Designing an antibody Fv against an ArsR/SmtB family metalloregulator

This site posed a problem of mixed chemistry: acidic side chains, arginines, a glutamine and exposed backbone lay among small hydrophobic patches. A binder has to compensate such polar groups for the water they lose on burial. The target was an ArsR/SmtB family metalloregulator transcription factor from Actinomycetota.

Target sequence: MANVGPYAIGGVTEQTQRIFAALSDPTRRAIFNHLTESGSATPTELADLYPISRQAVSKHLSLLGDAGLVTRTAQGRESIYTANPSGLDQVAVWMDQVDTAWTNRLQKLKRTVENT

Starting Fv: VH: EVQLVESGGGLVQPGGSLRLSCAASGFTFNFRRAHWVRQAPGKGLEWVASIIESYNKMYYADSVKGRFTISADTSKNTAYLQMNSLRAEDTAVYYCARDGYDDGIDAMAYWGQGTLVTVSS VL: DIQMTQSPSSLSASVGDRVTITCRASQSIDDFLAWYQQKPGKAPKLLIYSASILPSGVPSRFSGSRSGTDFTLTISSLQPEDFATYYCQQDDFRPFTFGQGTKVEIK

This is the structural model for those sequences.
């Protein structure tokens, strides 16, 4: 992890760690990406799309929910899941911090190289 | 009233082909999920194929992959099973079935009466 | 593939008896199990889905339960119209496999 301080801006490193853990699995990441593209899906629809069991889909959705990346609302006997539009906010803050640090280092290196 | 009616069964020689049809009526939605299930004489039930029309996904039992093709025509409210390279072990009554998803039932709630396919020399 | 082992293969019972049919999955399938009734010469009929839920129109004498990978169909008081073959089916993961069936006959 870049040395930008584990508890710096936006507060909770635990939440950022949950997001990284939730998106580390390729199948779970594919489910999340599908939800961002389609807007919503039920567990049964996701099981129709991917070569995993219905119980595995439910577990993936639960882990995404625990990380705040999806929300659940009732639809009859099944739940409908949607991607949380602000679910990646803490990761976006961290990425901006890292990008700023790299930009500053590259500017400093560029000035050093250009001074014969 | 929901009805499923299969047709297209009959006697065919090994290596031959048949096309089964499943005409649905009484639905305002048709093919979220449709299935073909077969039953050999005196035997149990065997899942053969499924189609999820909204995602254009088709799934097959290993015993029929490469030989059978499931499809649907939503304008005719009809599902099909194209069966090629037929073998004696394909002899069965073929049922079409559909989920009851309109009522929140994601199991095979609706069945046709079946059509007999006999593969014999 | 998920194997569904159904027992007994057949049983004889009298009208009014409590009948129990079991089905065991070869791995966890959660509650993704259905029960079907089939009378001779007829298509299967859905009795139970999601292990324990009765569709509308199914008599309340039918019930389903789960303990781990063991599933049970119970008929609390057998009626003459209940003589049929019963199949369990897992619908957790393709291929959607059926048990081999249990034939219920009148004694």

All structures and outcomes here were predicted by computer, and none was checked in an experiment. Numbering runs sequentially along each chain, with no antibody scheme. Binder residues are marked heavy or light, and the others belong to the target.

1. The variant with light Phe32 to Asn and light Arg94 to Ser was predicted to bind far worse than the starting design. In CDR-L1, light Phe32 had rested against the target's Arg54 and Gln55, while light Arg94 in CDR-L3 hydrogen-bonded to the Ala47 backbone. Shorter side chains may have reached neither site, but the variant had no reliable pose to inspect.

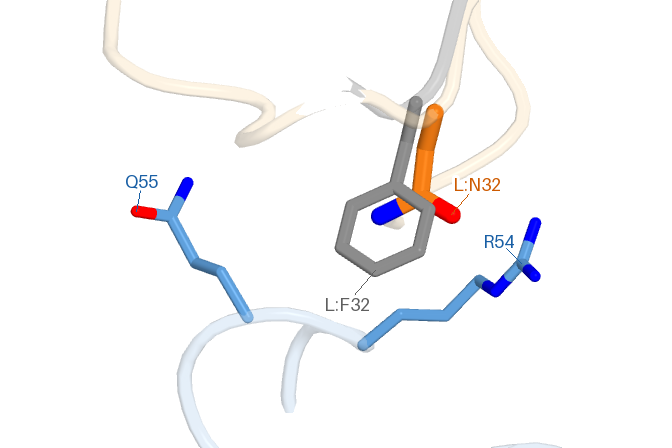
Light Phe32 to Asn overlaid on the earlier pose, with the old side chain gray, the new one orange and target Arg54 and Gln55 blue. The close-ups each come from a single predicted structure, whose polar contacts are dashed; the text follows the consensus of the predictions, so the two can differ.

2. Applied to the starting design, heavy Arg33 to Asn with light Asp92 to Leu strongly disfavored predicted binding. Heavy Arg33 in CDR-H1 had formed a salt bridge with Asp48, and light Asp92 in CDR-L3 had hydrogen-bonded to Arg54 and Gln55. Asparagine lacks the charge and a leucine side chain cannot hydrogen-bond, so either mutation could have been responsible.

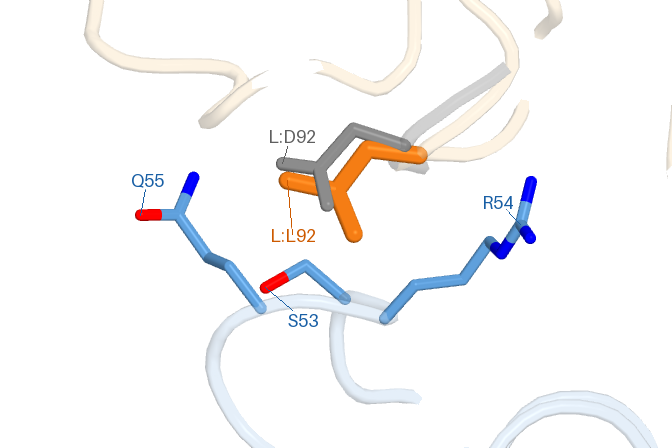
Light Asp92 to Leu overlaid on the earlier pose, beside Ser53, Arg54 and Gln55.

3. When it came to heavy Tyr55 to Phe and heavy Asp106 to Glu, modelled binding got far worse. The CDR-H2 tyrosine had lain against Glu45 and Leu49, and the CDR-H3 aspartate had paired with Arg54. Both mutations were conservative, which suggested that the hydroxyl, the length of the acid, or both mattered.

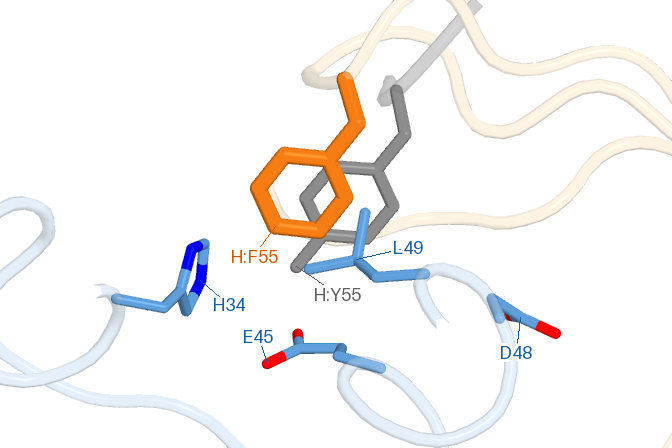
Heavy Tyr55 to Phe, with His34, Glu45, Asp48 and Leu49.

4. The variant with heavy Arg33 to Asn and light Phe93 to His was expected to bind far worse. It again removed the charge facing Asp48, and it put a more polar ring where light Phe93 had covered Pro51, Ile52 and Ser53. The mutation shared with round 2 cast suspicion on losing the arginine, without isolating it.

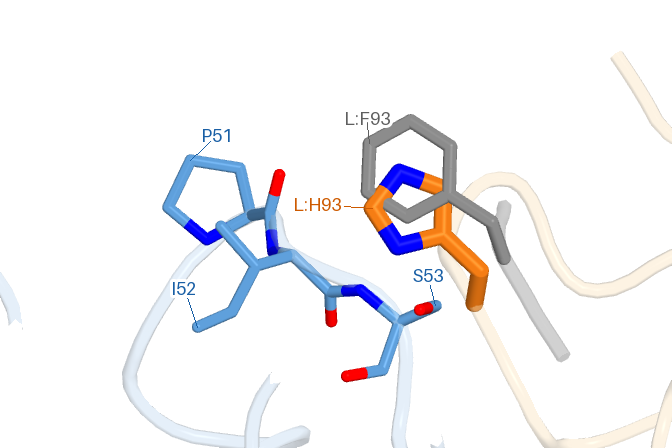
Light Phe93 to His, with Pro51, Ile52 and Ser53.

5. Applied to the starting design, heavy Ser54 to Lys with heavy Asp103 to Glu favored predicted binding. Neither original residue had kept steady contact with the target. The new CDR-H2 lysine formed a salt bridge with Glu45, whereas the CDR-H3 glutamate only grazed Arg77. The bridge seemed the likelier cause, though it was not tested alone. Both mutations were carried forward in the best design so far.

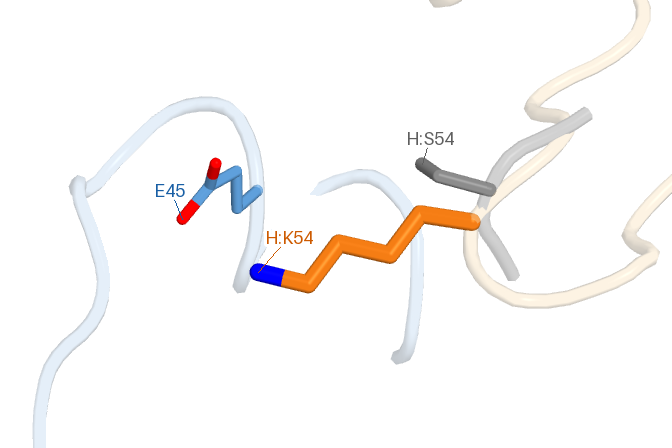
Heavy Ser54 to Lys, with Glu45.

6. With heavy Tyr55 to Asp, heavy Tyr101 to Gly, light Ser28 to Gly and light Ile29 to Val, computed binding got far worse. An acid replaced the ring next to Glu45, perhaps causing repulsion, and light Ser28 lost the hydroxyl that had bonded to Gln55. Heavy Tyr101 and light Ile29 had only brushed Glu45 and Gln55, respectively.

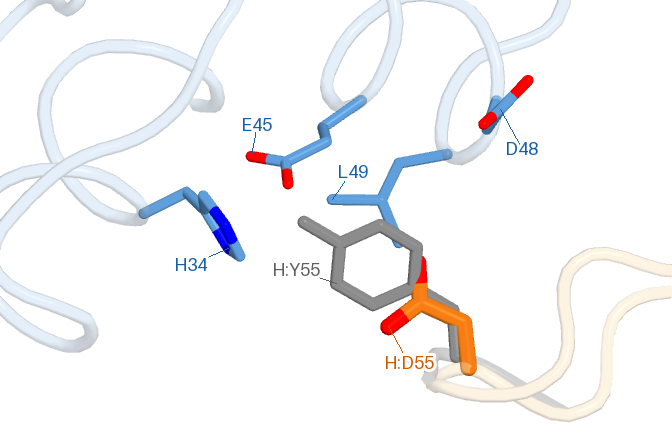
Heavy Tyr55 to Asp overlaid on the earlier pose, near His34, Glu45, Asp48 and Leu49.

7. The variant with heavy Tyr59 to His and light Asp91 to Tyr was predicted to bind far worse. Heavy Tyr59 in CDR-H2 had hydrogen-bonded to the Asp48 backbone, and light Asp91 in CDR-L3 had held Arg54 through a salt bridge and a backbone hydrogen bond. A bulky neutral ring was plausibly a poor substitute for that acid.

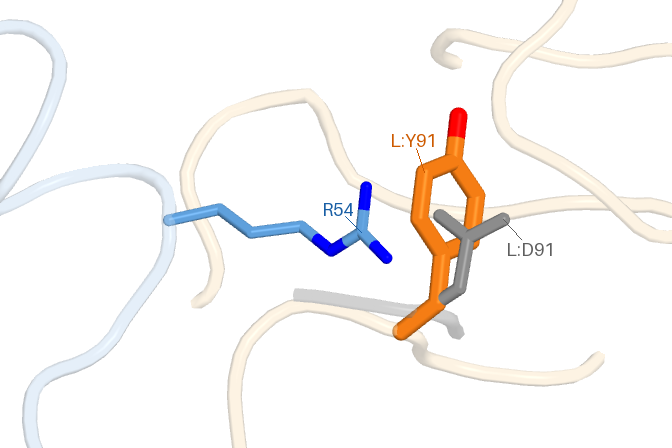
Light Asp91 to Tyr, with Arg54.

8. Applied to the best design so far, heavy Glu103 to Asp with heavy Asp106 to Ser disfavored modelled binding. The serine still sat against Thr44, but it lost the aspartate's hydrogen bond there and offered Arg54 a hydrogen bond in place of a salt bridge. Heavy Asp103 merely skimmed Gly76 and Arg77. Weaker pairing with Arg54 probably outweighed the packing that light Tyr49 gained on Arg77.

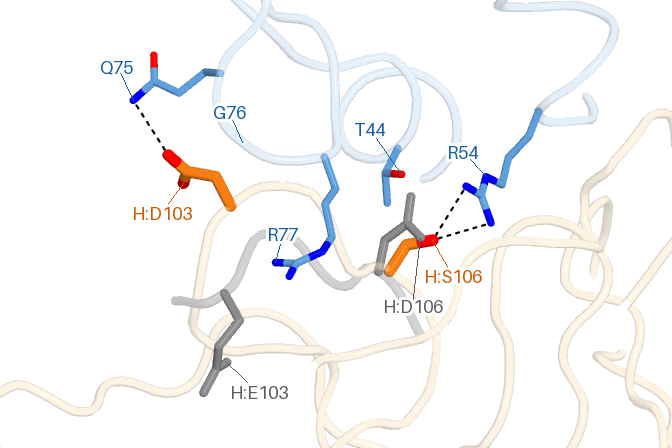
Heavy Asp106 to Ser and heavy Glu103 to Asp, with Thr44, Arg54, Gly76 and Arg77.

9. When it came to heavy Tyr59 to Phe, heavy Gly104 to Phe, light Ser28 to Thr and light Asp92 to Ser, predicted binding got far worse. The hydroxyl facing the Asp48 backbone was gone, a large ring replaced a glycine close to Arg77 and Glu78, and the hydrogen-bond partners of Gln55 were altered. No dependable complex emerged to separate these effects.

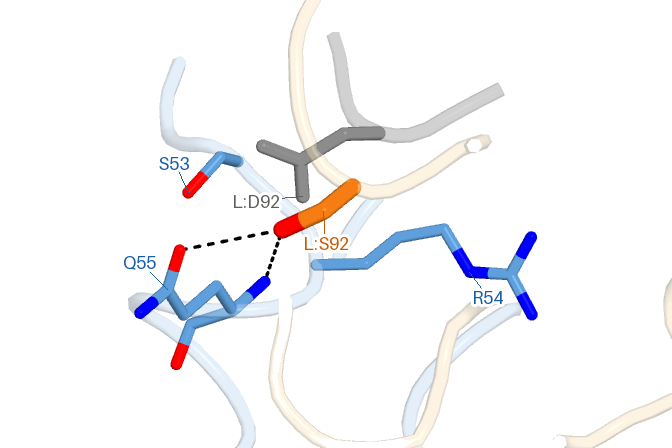
Light Asp92 to Ser, with Ser53, Arg54 and Gln55.

10. The variant with heavy Glu103 to Gly, heavy Asp106 to Tyr, light Asp91 to Asn and light Phe93 to Ile was computed to bind far worse. Heavy Asp106 and light Asp91 had both paired with Arg54, so leaving its charge unmatched was a plausible cause. Heavy Glu103 had hardly met Arg77, while light Phe93 had lain along Pro51 to Ser53.

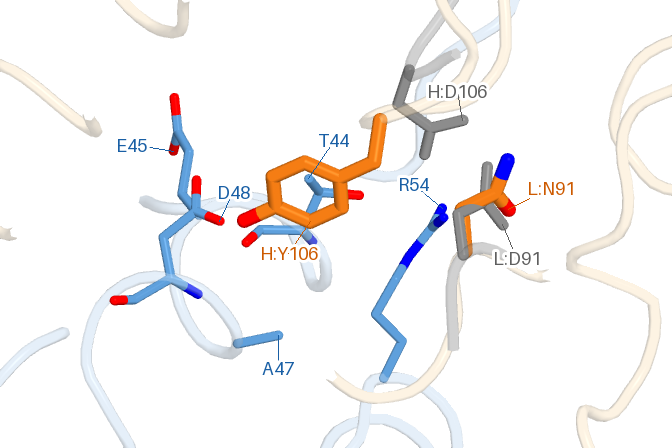
Heavy Asp106 to Tyr and light Asp91 to Asn overlaid on the earlier pose, near Thr44, Asp48 and Arg54.

11. Applied to the best design so far, light Phe32 to Tyr with light Asp92 to Ala strongly disfavored predicted binding. Both positions had engaged Arg54 and Gln55. Alanine could in principle keep a backbone hydrogen bond, but not those made by the carboxylate, and the added tyrosine hydroxyl may have crowded the same spot.

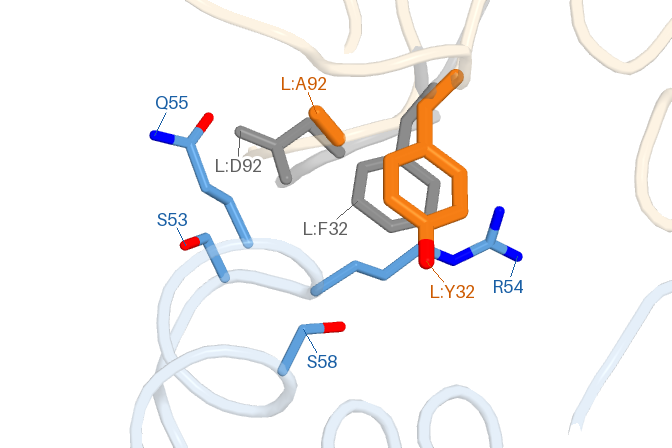
Light Asp92 to Ala and light Phe32 to Tyr, with Ser53, Arg54, Gln55 and Ser58.

12. With heavy Tyr55 to Ala and light Ser28 to Trp, modelled binding got worse. Alanine gave up the ring's packing against Glu45 and scarcely reached Leu49. Tryptophan leaned on Gln55 but lost the serine's hydrogen bonds to it. Elsewhere, light Tyr49 gained packing on Arg77 and light Arg94 a salt bridge with Asp48, apparently too little to compensate.

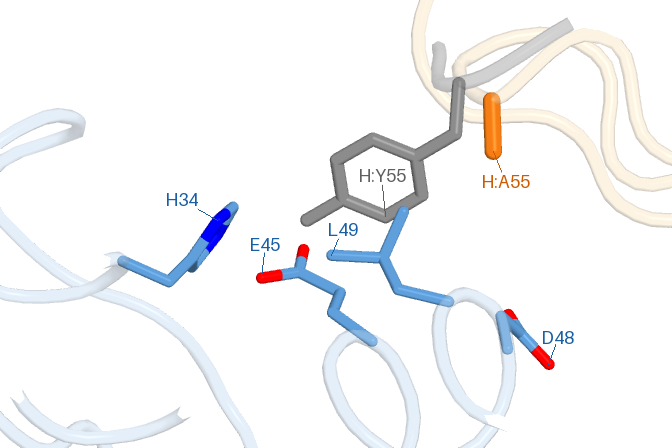
Heavy Tyr55 to Ala, with His34, Glu45, Asp48 and Leu49.

13. The variant with heavy Arg32 to Gln and light Asp91 to Asn was expected to bind far worse. Heavy Arg32 in CDR-H1 had made only glancing contact with Glu45. Asparagine kept roughly the shape of light Asp91 but could not form its salt bridge with Arg54, which suggested that the charge itself mattered.

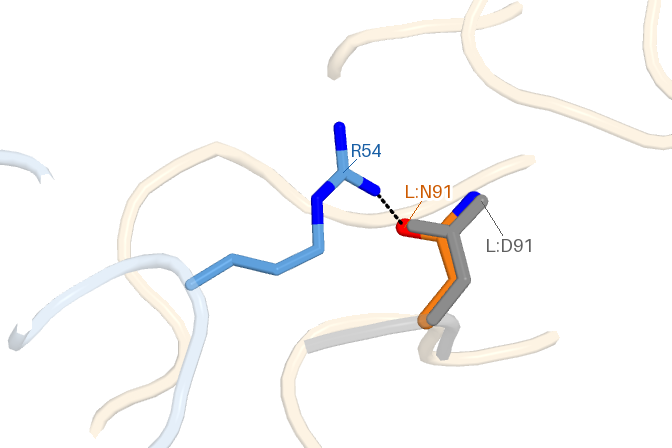
Light Asp91 to Asn, with Arg54.

14. Applied to the best design so far, light Phe32 to Glu with light Asp91 to Glu strongly disfavored computed binding. More negative charge near Arg54 might sound attractive, but it cost the ring that had covered Arg54 and Gln55. Lengthening light Asp91 may also have spoiled the geometry of its salt bridge.

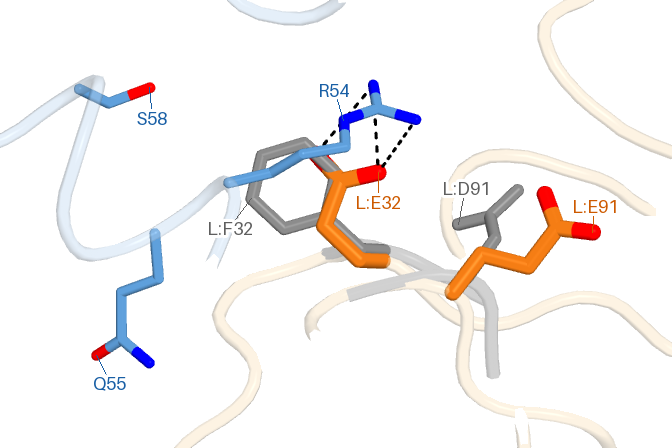
Light Phe32 to Glu and light Asp91 to Glu, with Arg54, Gln55 and Ser58.

15. When it came to light Phe32 to Gln and light Asp92 to Tyr, predicted binding got far worse. The variant could not be placed on the target with confidence. As in round 11, both the ring and the carboxylate facing Arg54 and Gln55 had changed, and an aromatic at the aspartate's position seemingly could not stand in for them.

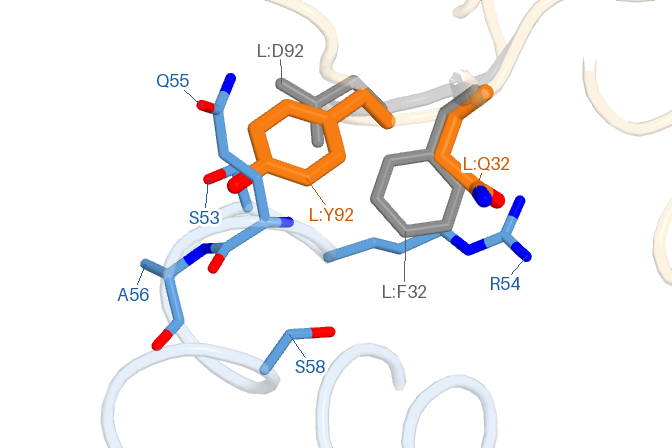
Light Asp92 to Tyr and light Phe32 to Gln overlaid on the earlier pose, near Ser53, Arg54 and Gln55.

16. The variant with heavy Phe29 to Ser and light Tyr49 to Phe was predicted to bind better. Light Tyr49, a framework residue, had contacted Arg77 at the start but no longer did so steadily in the round 5 design. Phenylalanine packed against that arginine, a pairing that generally suits aromatic rings. Heavy position 29 in CDR-H1 had no lasting contact before or after, so contacts could not explain any share it had. Both mutations were kept.

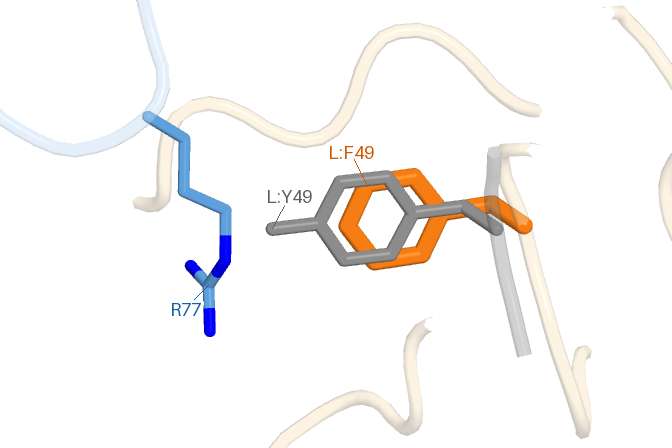
Light Tyr49 to Phe, with Arg77.

17. Applied to the best design so far, heavy Ile52 to Ser, heavy Tyr59 to Arg, light Asp31 to Lys and light Phe93 to Ile strongly favored predicted binding, and all were kept. Heavy Arg59 hydrogen-bonded to the backbone of Leu49 as well as Asp48, plausibly because its long, donor-rich side chain suited exposed carbonyls. Heavy Ser52 stayed against Asp48, light Ile93 retained Ile52 and Ser53 but not Pro51, and light position 31 remained without steady contact. Elsewhere, heavy Arg32 gained a salt bridge with Glu78, heavy Arg33 packed against Thr44 and heavy Lys54 bonded to the Ser40 backbone, while light Arg94 lost its bond to Ala47. No single mutation could be credited.

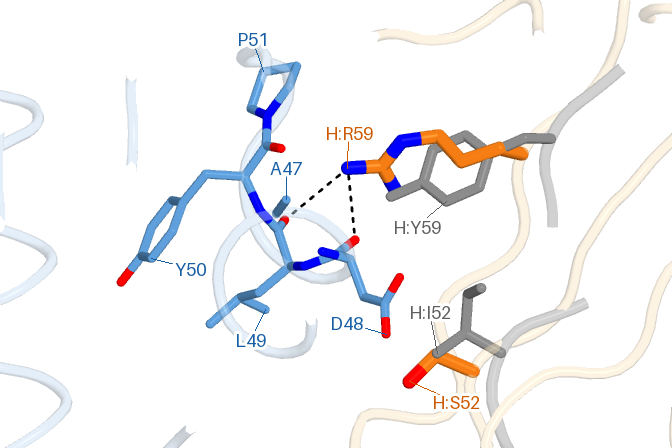
Heavy Tyr59 to Arg and heavy Ile52 to Ser, with Ala47, Asp48, Leu49, Tyr50 and Pro51.

The round 17 design was the best overall. It combined the mutations of rounds 5, 16 and 17, had a confidently modelled interface and was predicted to bind far better than the start.

Final Fv: VH: EVQLVESGGGLVQPGGSLRLSCAASGFTSNFRRAHWVRQAPGKGLEWVASISEKYNKMRYADSVKGRFTISADTSKNTAYLQMNSLRAEDTAVYYCARDGYDEGIDAMAYWGQGTLVTVSS VL: DIQMTQSPSSLSASVGDRVTITCRASQSIDKFLAWYQQKPGKAPKLLIFSASILPSGVPSRFSGSRSGTDFTLTISSLQPEDFATYYCQQDDIRPFTFGQGTKVEIK

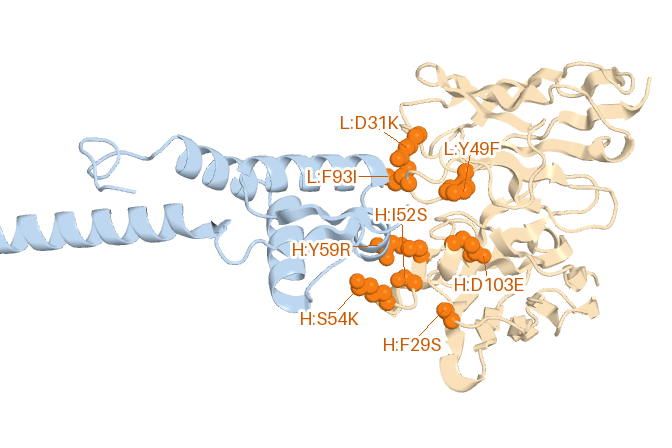
The whole final complex, with the target pale blue, the binder pale orange and side chains that differ from the start as orange spheres.

The predictions favored a close fit around the target's Arg54 and Gln55: short acids at heavy Asp106 and light Asp91 for the arginine, hydrogen bonds from light Asp92 and light Ser28, and a ring at light Phe32. Across Glu45, Asp48 and Leu49, they favored positive charges and hydrogen-bond donors at heavy Arg33, heavy Lys54 and heavy Arg59, with heavy Tyr55 supplying packing and, in the final model, a hydrogen bond to His34. At the other arginine, light Phe49 offered Arg77 a ring, while heavy Arg32 matched neighboring Glu78.

Since mutations always came in groups, these preferences remained inferences. The models argued against neutralizing or lengthening the acids at Arg54, and against replacing light Asp92, light Phe32, heavy Arg33 or heavy Tyr55. Light position 93 could accept an aliphatic side chain. Predicted gains came in designs that left the central residues intact and added complementary contacts around them.